# Reading side-chain swaps in a minibinder against pseudoazurin

The target is pseudoazurin from Methylophaga, a small copper protein that carries electrons. The site combines helices, glycine-rich loops and a strand residue, with leucine and methionine alongside histidines and lysines.

Target sequence: MSILKKSLTVLTLATLFSSSLVFAKDVTVQAEGTKFDPLIVNVDPGDTVYWTNMDIHNVHFMFQPDGAKDFKSEIGQNTSREFTKEGIYVYQCDPHIGLGMGGAVVVGKPSNLDTLKSTKLHGGLGMIAHKVIKAESK

Starting minibinder, 94 residues: NILIRIIVRLALAQGSPSAGLQLIAELGMANGMSPDTIAMILNIFMNEYMRRLRERGELSEEEIEEETQRVEEDMIRVVDEVEEADEELRARQQ

The predicted pose of the binder on its target:
């Protein structure tokens, strides 16, 4: 009786952890010249985005849903971010934002679309925001 | 790139930022530049235009913000037009 109860409890906890891991997937964004490809990625909560070919680039998130943690990677390192908070995230490459280098991640529902519209991001970030707004309004 | 610098200089010499943005799109497309390259040049132009506008010291911060908003709206329209023109061109080549 005691051994069977312990085994059932361990199995239940392991099942809960396994279920969380089964829903996560990986998405890759490649830096290519002075752009990110894809420019906009759609992921689910729990997914991870990987940035590759980052020898002269970084990822610095400039617009996020409320409650999302700040994120700024170092220049020259491939990086990744797990996304748990739903909404639209907009990022830039700091050394190349003057050339318009940036991108967006849409996590689940674009719950902060109206906030993005009213925030009035400038320059290259404004161009990226426009493309996200256009895509989410179709 | 010397061509990009020439295009930006010519665009800054136009009588308005709207005319500068249009010139960049026209010269960029005429030189076979991709929409991404043209968008990069538009962004370079915008940054330099605003830097020069602030340097003149003739406008309040509110007036600069209003002018920034107007020029950015024009830039977005030009980007959309360039992308539509490129999509149309590629559809004809297929």
């Amino acid at each position: 009786m005691s051994i069977l109860k312990k085994s059932l409890t361990v199995l239940t906890l392991a099942t809960l952890f396994s279920s969380s891991l089964v829903f996560a997937k990986d998405v890759t964004v490649q830096a290519e010249g002075t752009k990110f490809d894809p420019l906009i990625v759609n992921v689910d909560p729990g997914d991870t985005v990987y940035w590759t070919n980052m020898d002269i680039h970084n990822v610095h998130f400039m617009f996020q849903p409320d409650g999302a943690k700040d994120f700024k990677s170092e220049i020259g390192q491939n990086t990744s971010r797990e996304f748990t908070k739903e909404g639209i995230y907009v990022y830039q490459c700091d050394p190349h934002i003057g050339l318009g280098m940036g991108g967006a991640v849409v996590v689940g529902k674009p719950s902060n679309l109206d906030t993005l519209k009213s925030t009035k991001l400038h320059g290259g970030l404004g161009m990226i925001a426009h493309k996200v707004i256009k895509a989410e309004s179709k | 790139n010397i061509l990009i610098r020439i295009i930006v200089r010519l665009a800054l010499a136009q009588g308005s930022p709207s005319a500068g943005l249009q010139l960049i799109a026209e010269l960029g497309m005429a030189n076979g530049m991709s929409p991404d390259t043209i968008a990069m040049i538009l962004n370079i132009f915008m940054n330099e235009y605003m830097r020069r506008l602030r340097e003149r010291g003739e406008l309040s911060e509110e007036e600069i913000e209003e002018e920034t908003q107007r020029v950015e709206e024009d830039m977005i329209r030009v980007v959309d037009e360039v992308e539509e023109a490129d999509e149309e061109l590629r559809a004809r080549q297929q």

The binder meets the target through helices 3 and 4. Its M40 and I44 rest on target L99, its M75 and V79 cover target M127, and its acidic residues pair with target lysines and histidines.

All structures and binding effects here are computed, not measured. Each candidate is made from the working design, the best one so far.

## 1. M75D + D80Y

What happens when helix 4 takes M75D + D80Y?

Result: The candidate scores below the working design. Binder M75 had covered target M127, while D80 hydrogen-bonded to target H130 and formed a salt bridge with K134. No reliable pose emerges, but a charge beside methionine and a lost ion pair are both plausible costs.

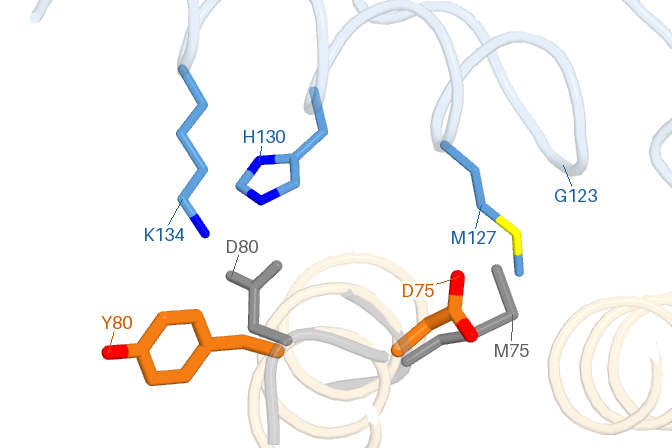
M75D + D80Y overlaid on the earlier pose near target M127, H130 and K134, with old side chains gray, new ones orange and target residues blue. These views use one predicted model apiece and draw its polar contacts as dashes; only those that persist from model to model count as bonds in the text.

## 2. I44T + E72Q

How does I44T + E72Q, one swap on each contact helix, fare?

Result: The pair is predicted to be deleterious. Binder I44 had touched target L99, and E72 had hydrogen-bonded to target H122 and the G123 backbone. The new placement is uncertain; threonine offers less nonpolar surface, and glutamine may accept hydrogen bonds less strongly.

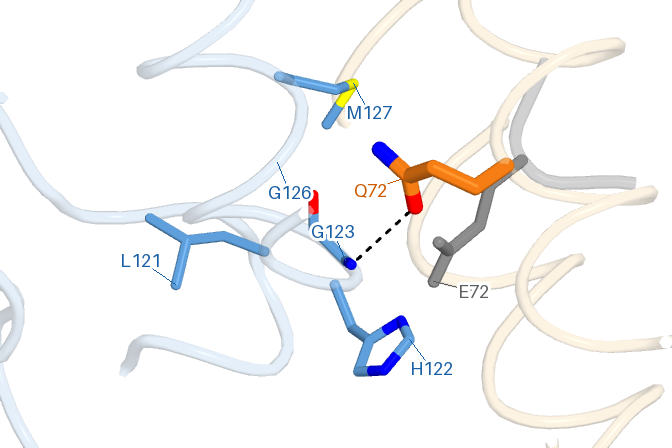
E72Q beside target H122 and G123.

## 3. I44Q + N47T

What follows from I44Q + N47T on helix 3?

Result: These swaps are predicted to be harmful. With no dependable pose, the explanation is tentative: glutamine puts a polar group by target L99, and threonine may not reach the target G98 backbone as binder N47 does.

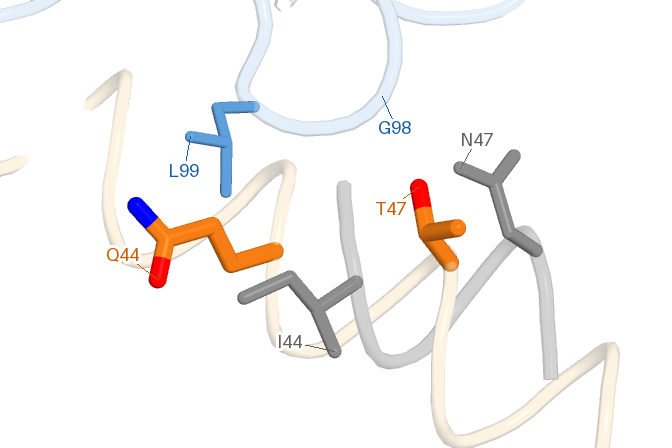
I44Q + N47T near target G98 and L99.

## 4. M40Q + E83W

How does the binder respond to M40Q + E83W?

Result: The change is predicted to be neutral, and the working design stays. Binder Q40 trades packing on target L99 for hydrogen bonds to T34 and the L99 backbone, plus contact with K35. W83 leans on target K131 in place of a salt bridge. Elsewhere, binder E84 gains a bridge to target K134 and D36 loses one to K35, so gains and losses may cancel.

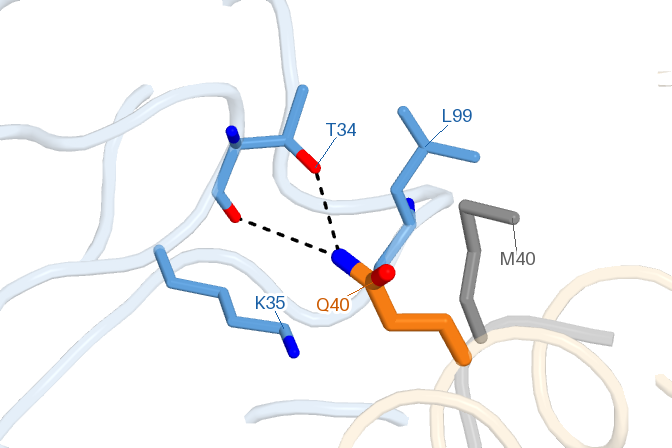
M40Q among target T34, K35 and L99.

## 5. N47Y + Q69Y

What do two tyrosines, N47Y + Q69Y, do?

Result: This candidate scores below the working design. Binder N47 had bonded to the target G98 backbone, whereas Q69 only grazed target K120. The rings cannot be placed with confidence, though losing that bond could matter.

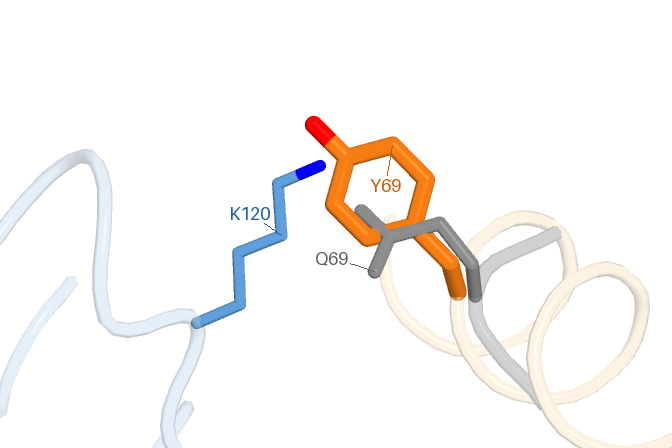
Q69Y near target K120.

## 6. I76R + E83D

Where does I76R + E83D stand?

Result: It is predicted to be damaging. Binder I76 had lain against target H130, and E83 had paired with target K131. The pose is unresolved, but nearby target lysines might repel arginine, and aspartate has a shorter reach than glutamate.

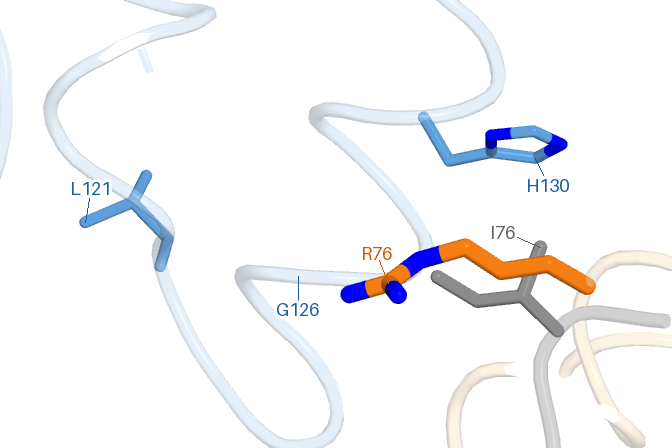
I76R near target L121, G126 and H130.

## 7. A39M + E72L

What is the effect of the nonpolar swaps A39M + E72L?

Result: They are predicted to be tolerated, leaving the standing about level, and are not kept. Binder A39 hardly reached target M127, while M39 contacts both M127 and K131. L72 gives up the hydrogen bonds to target H122 and G123 and settles on G126. Added packing may offset the lost bonds.

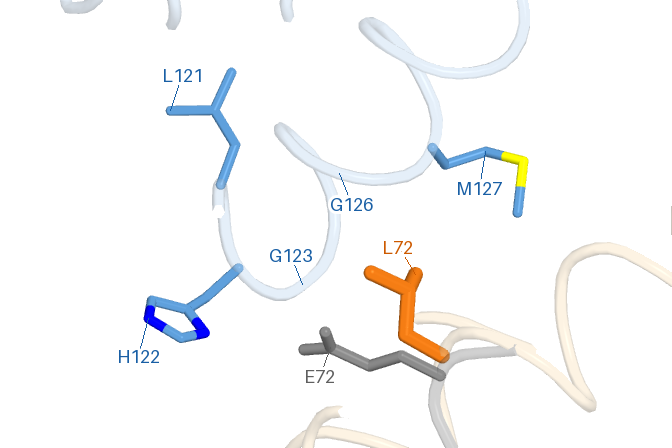
E72L beside target H122, G123 and G126.

## 8. T68I + D80A

How does T68I + D80A compare with the working design?

Result: It scores below. Binder T68 only brushed target H122, but D80 engaged both H130 and K134 of the target. No trustworthy pose is available; removing that carboxylate is the likelier cost.

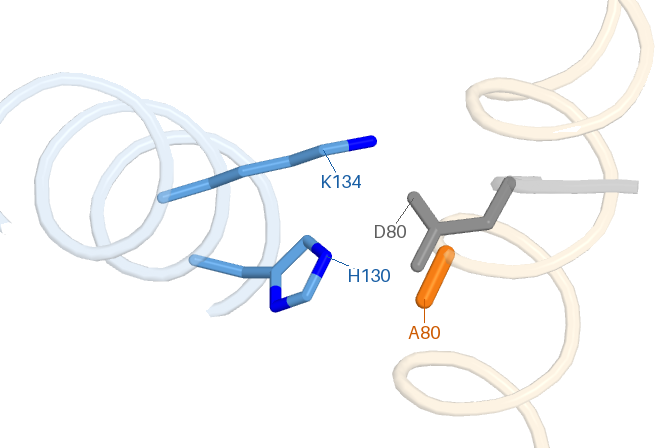
D80A beside target H130 and K134.

## 9. I76Y + V79Y

What comes of I76Y + V79Y on helix 4?

Result: The candidate scores far above the working design and replaces it. Where binder I76 touched target H130, Y76 spans G126, M127 and H130 and hydrogen-bonds to the G126 backbone. Y79 keeps valine's contact with target M127 and adds K131, although binder E83 loses its bridge to that lysine. Glycine's lack of a side chain probably leaves room for a ring, but neither swap can be credited alone.

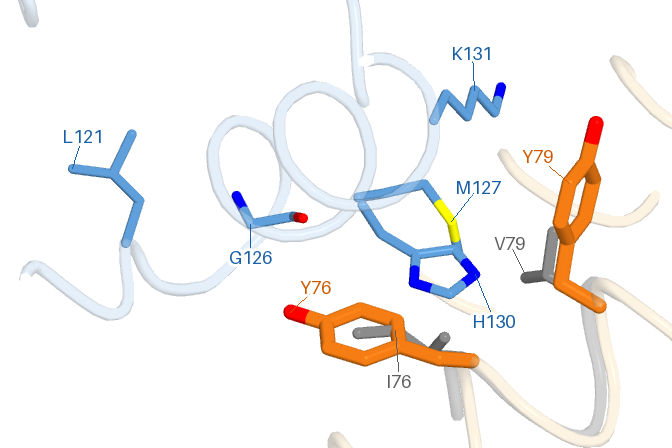
I76Y + V79Y with target G126, M127, H130 and K131.

## 10. N43Q + T68Y

With Y76 and Y79 carried forward, what does N43Q + T68Y do?

Result: The pair is predicted to be strongly deleterious. Binder N43 now only skims the target, whereas Q43 bonds to the target G124 backbone, and Y68 presses on target H122. However, three binder contacts disappear: I44 with target L99, N47 with G98, and E65 with H122. The added bulk may shift the binder out of position.

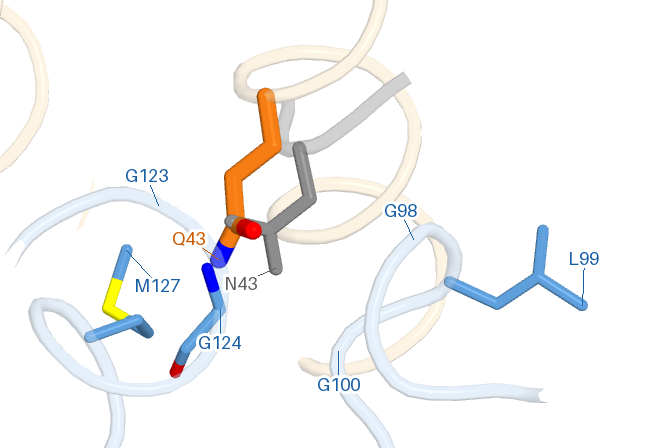
N43Q near target G98, L99, G124 and M127.

## 11. A39D + N43Q

How does A39D + N43Q on helix 3 turn out?

Result: It is predicted to be highly beneficial and becomes the working design. Binder A39 had little contact with target K131; D39 forms a salt bridge with it and touches M127. Q43 again bonds to the target G124 backbone and also meets L99. Since N43Q appears in candidate 10 too, its partner swap seems decisive, though its own contribution is unknown.

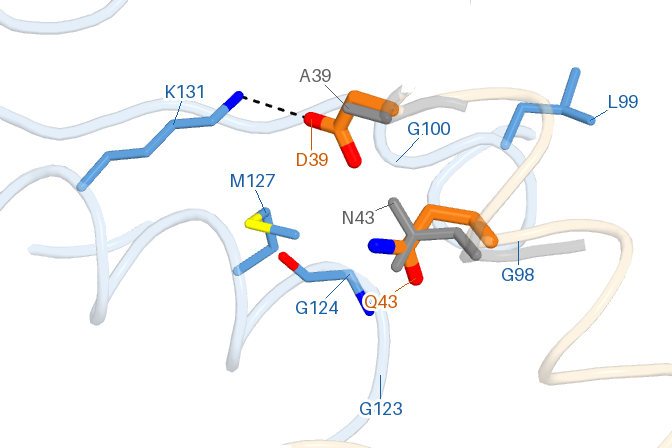
A39D + N43Q with target L99, G124, M127 and K131.

## 12. I44G + D80A

With D39 and Q43 also in place, what follows from I44G + D80A?

Result: The candidate scores far below the working design. The swaps remove the side chains that met target L99, H130 and K134, and no convincing pose remains. Glycine may also loosen helix 3.

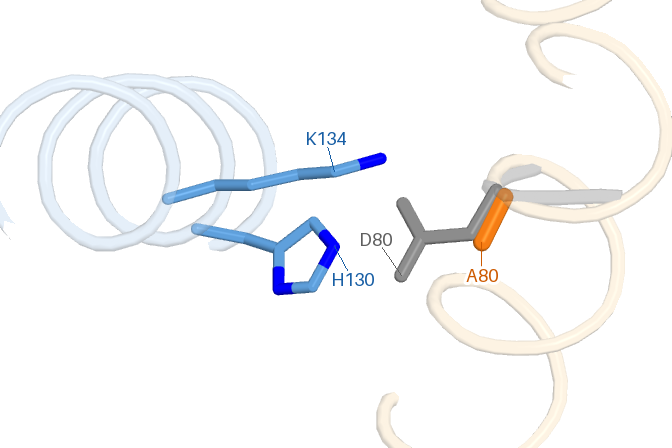
D80A overlaid on the earlier pose beside target H130 and K134.

## 13. E55R + Q69E

What do the charge changes E55R + Q69E bring?

Result: They are predicted to be harmless but offer no clear gain, so neither is kept. Binder position 55 makes no lasting target contact either way. E69 grazes target K120, as Q69 did, and also H122. Both positions seem peripheral.

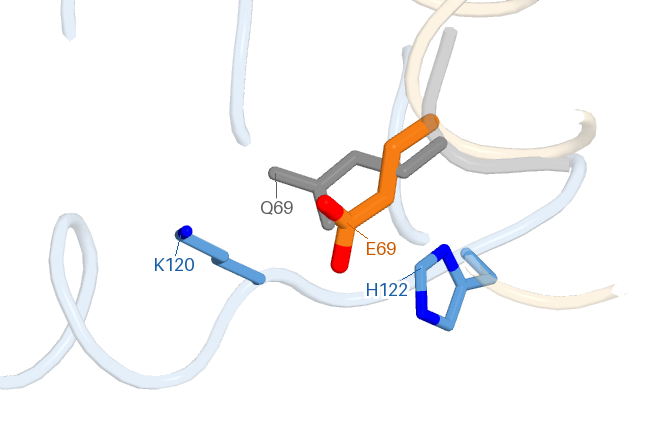
Q69E near target K120 and H122.

## 14. E72K + E83D

How does helix 4 take E72K + E83D?

Result: This combination is predicted to be very damaging. Binder K72 bonds to the target L121 backbone in place of H122 and G123, and binder E65 also loses its bond to H122. D83 lacks the salt bridge that E83 now makes with target K134. Both charge reversal and shorter reach may contribute.

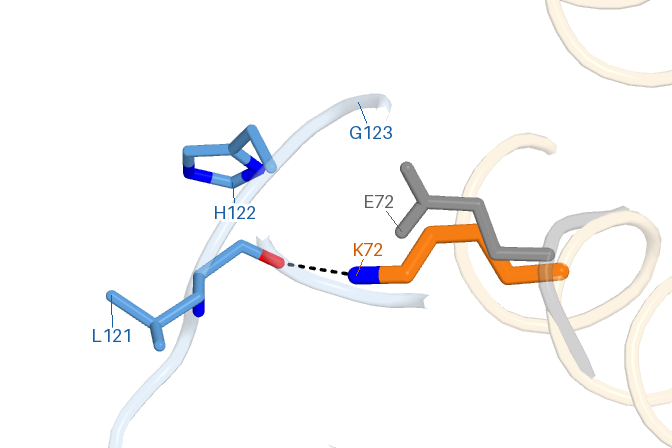
E72K beside target L121, H122 and G123.

## 15. E72L + M75Y

What happens with E72L + M75Y?

Result: The swaps are predicted to be severely harmful. Binder E72 had bonded to target H122 and G123, and M75 had covered target M127; the new arrangement is uncertain. E72L is tolerated in candidate 7, which suggests crowding by Y75, but that candidate has a different background and partner swap.

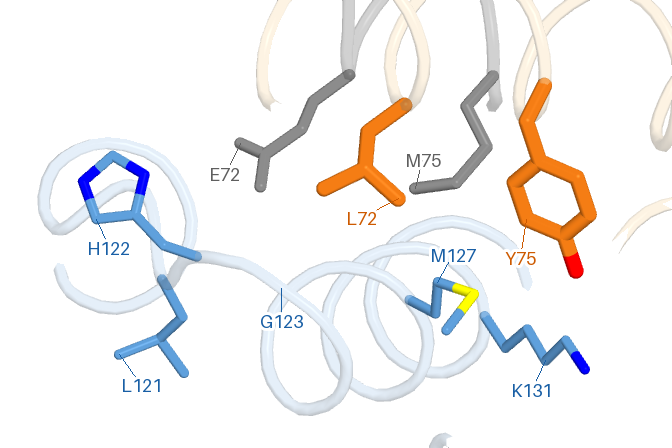
E72L + M75Y near target H122, G123 and M127.

## 16. N47Q + Y79Q

Where do two glutamines, N47Q + Y79Q, leave the binder?

Result: It scores far below the working design. Binder Q47 touches target G98 without asparagine's hydrogen bond, and Q79 keeps target M127 but loses K131. Extra packing by binder Q43 and a bridge from E83 to target K131 apparently fail to compensate.

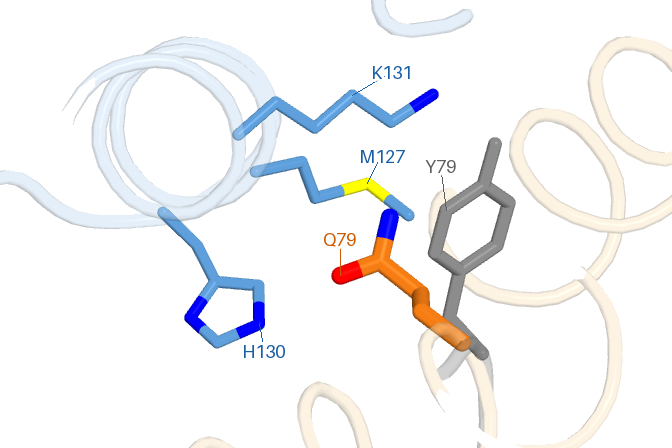
Y79Q near target M127, H130 and K131.

## The final design and what the target wants

The best design is candidate 11, which carries A39D + N43Q + I76Y + V79Y. It scores far above the start, and its interface is predicted with confidence.

Final sequence: NILIRIIVRLALAQGSPSAGLQLIAELGMANGMSPDTIDMILQIFMNEYMRRLRERGELSEEEIEEETQRVEEDMYRVYDEVEEADEELRARQQ

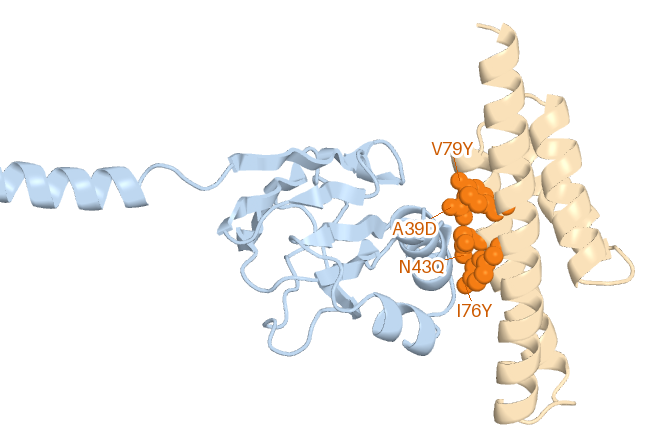
The whole final complex, with the target pale blue, the binder pale orange and side chains that differ from the start as orange spheres.

The predictions favor a nonpolar center, with binder M40 and I44 on target L99, M75 on target M127, and tyrosines at 76 and 79 spread over the target helix from G126 to K131. They also favor amides that reach exposed glycine backbone: binder Q43, when paired with D39, for target G124, and N47 for target G98.

Around that center, the favored side chains are acidic. Binder D36 meets target K35, D39 meets K131, D80 and E83 meet K134, and E65 and E72 meet H122. Positions 40, 72 and 83 show some latitude when new contacts replace old ones.

Because every swap comes paired, the cautions are inferences. The predictions argue against small or polar residues at binder position 44, replacing N47, M75 or D80, shortening E83, and placing positive charge at 72 or 76.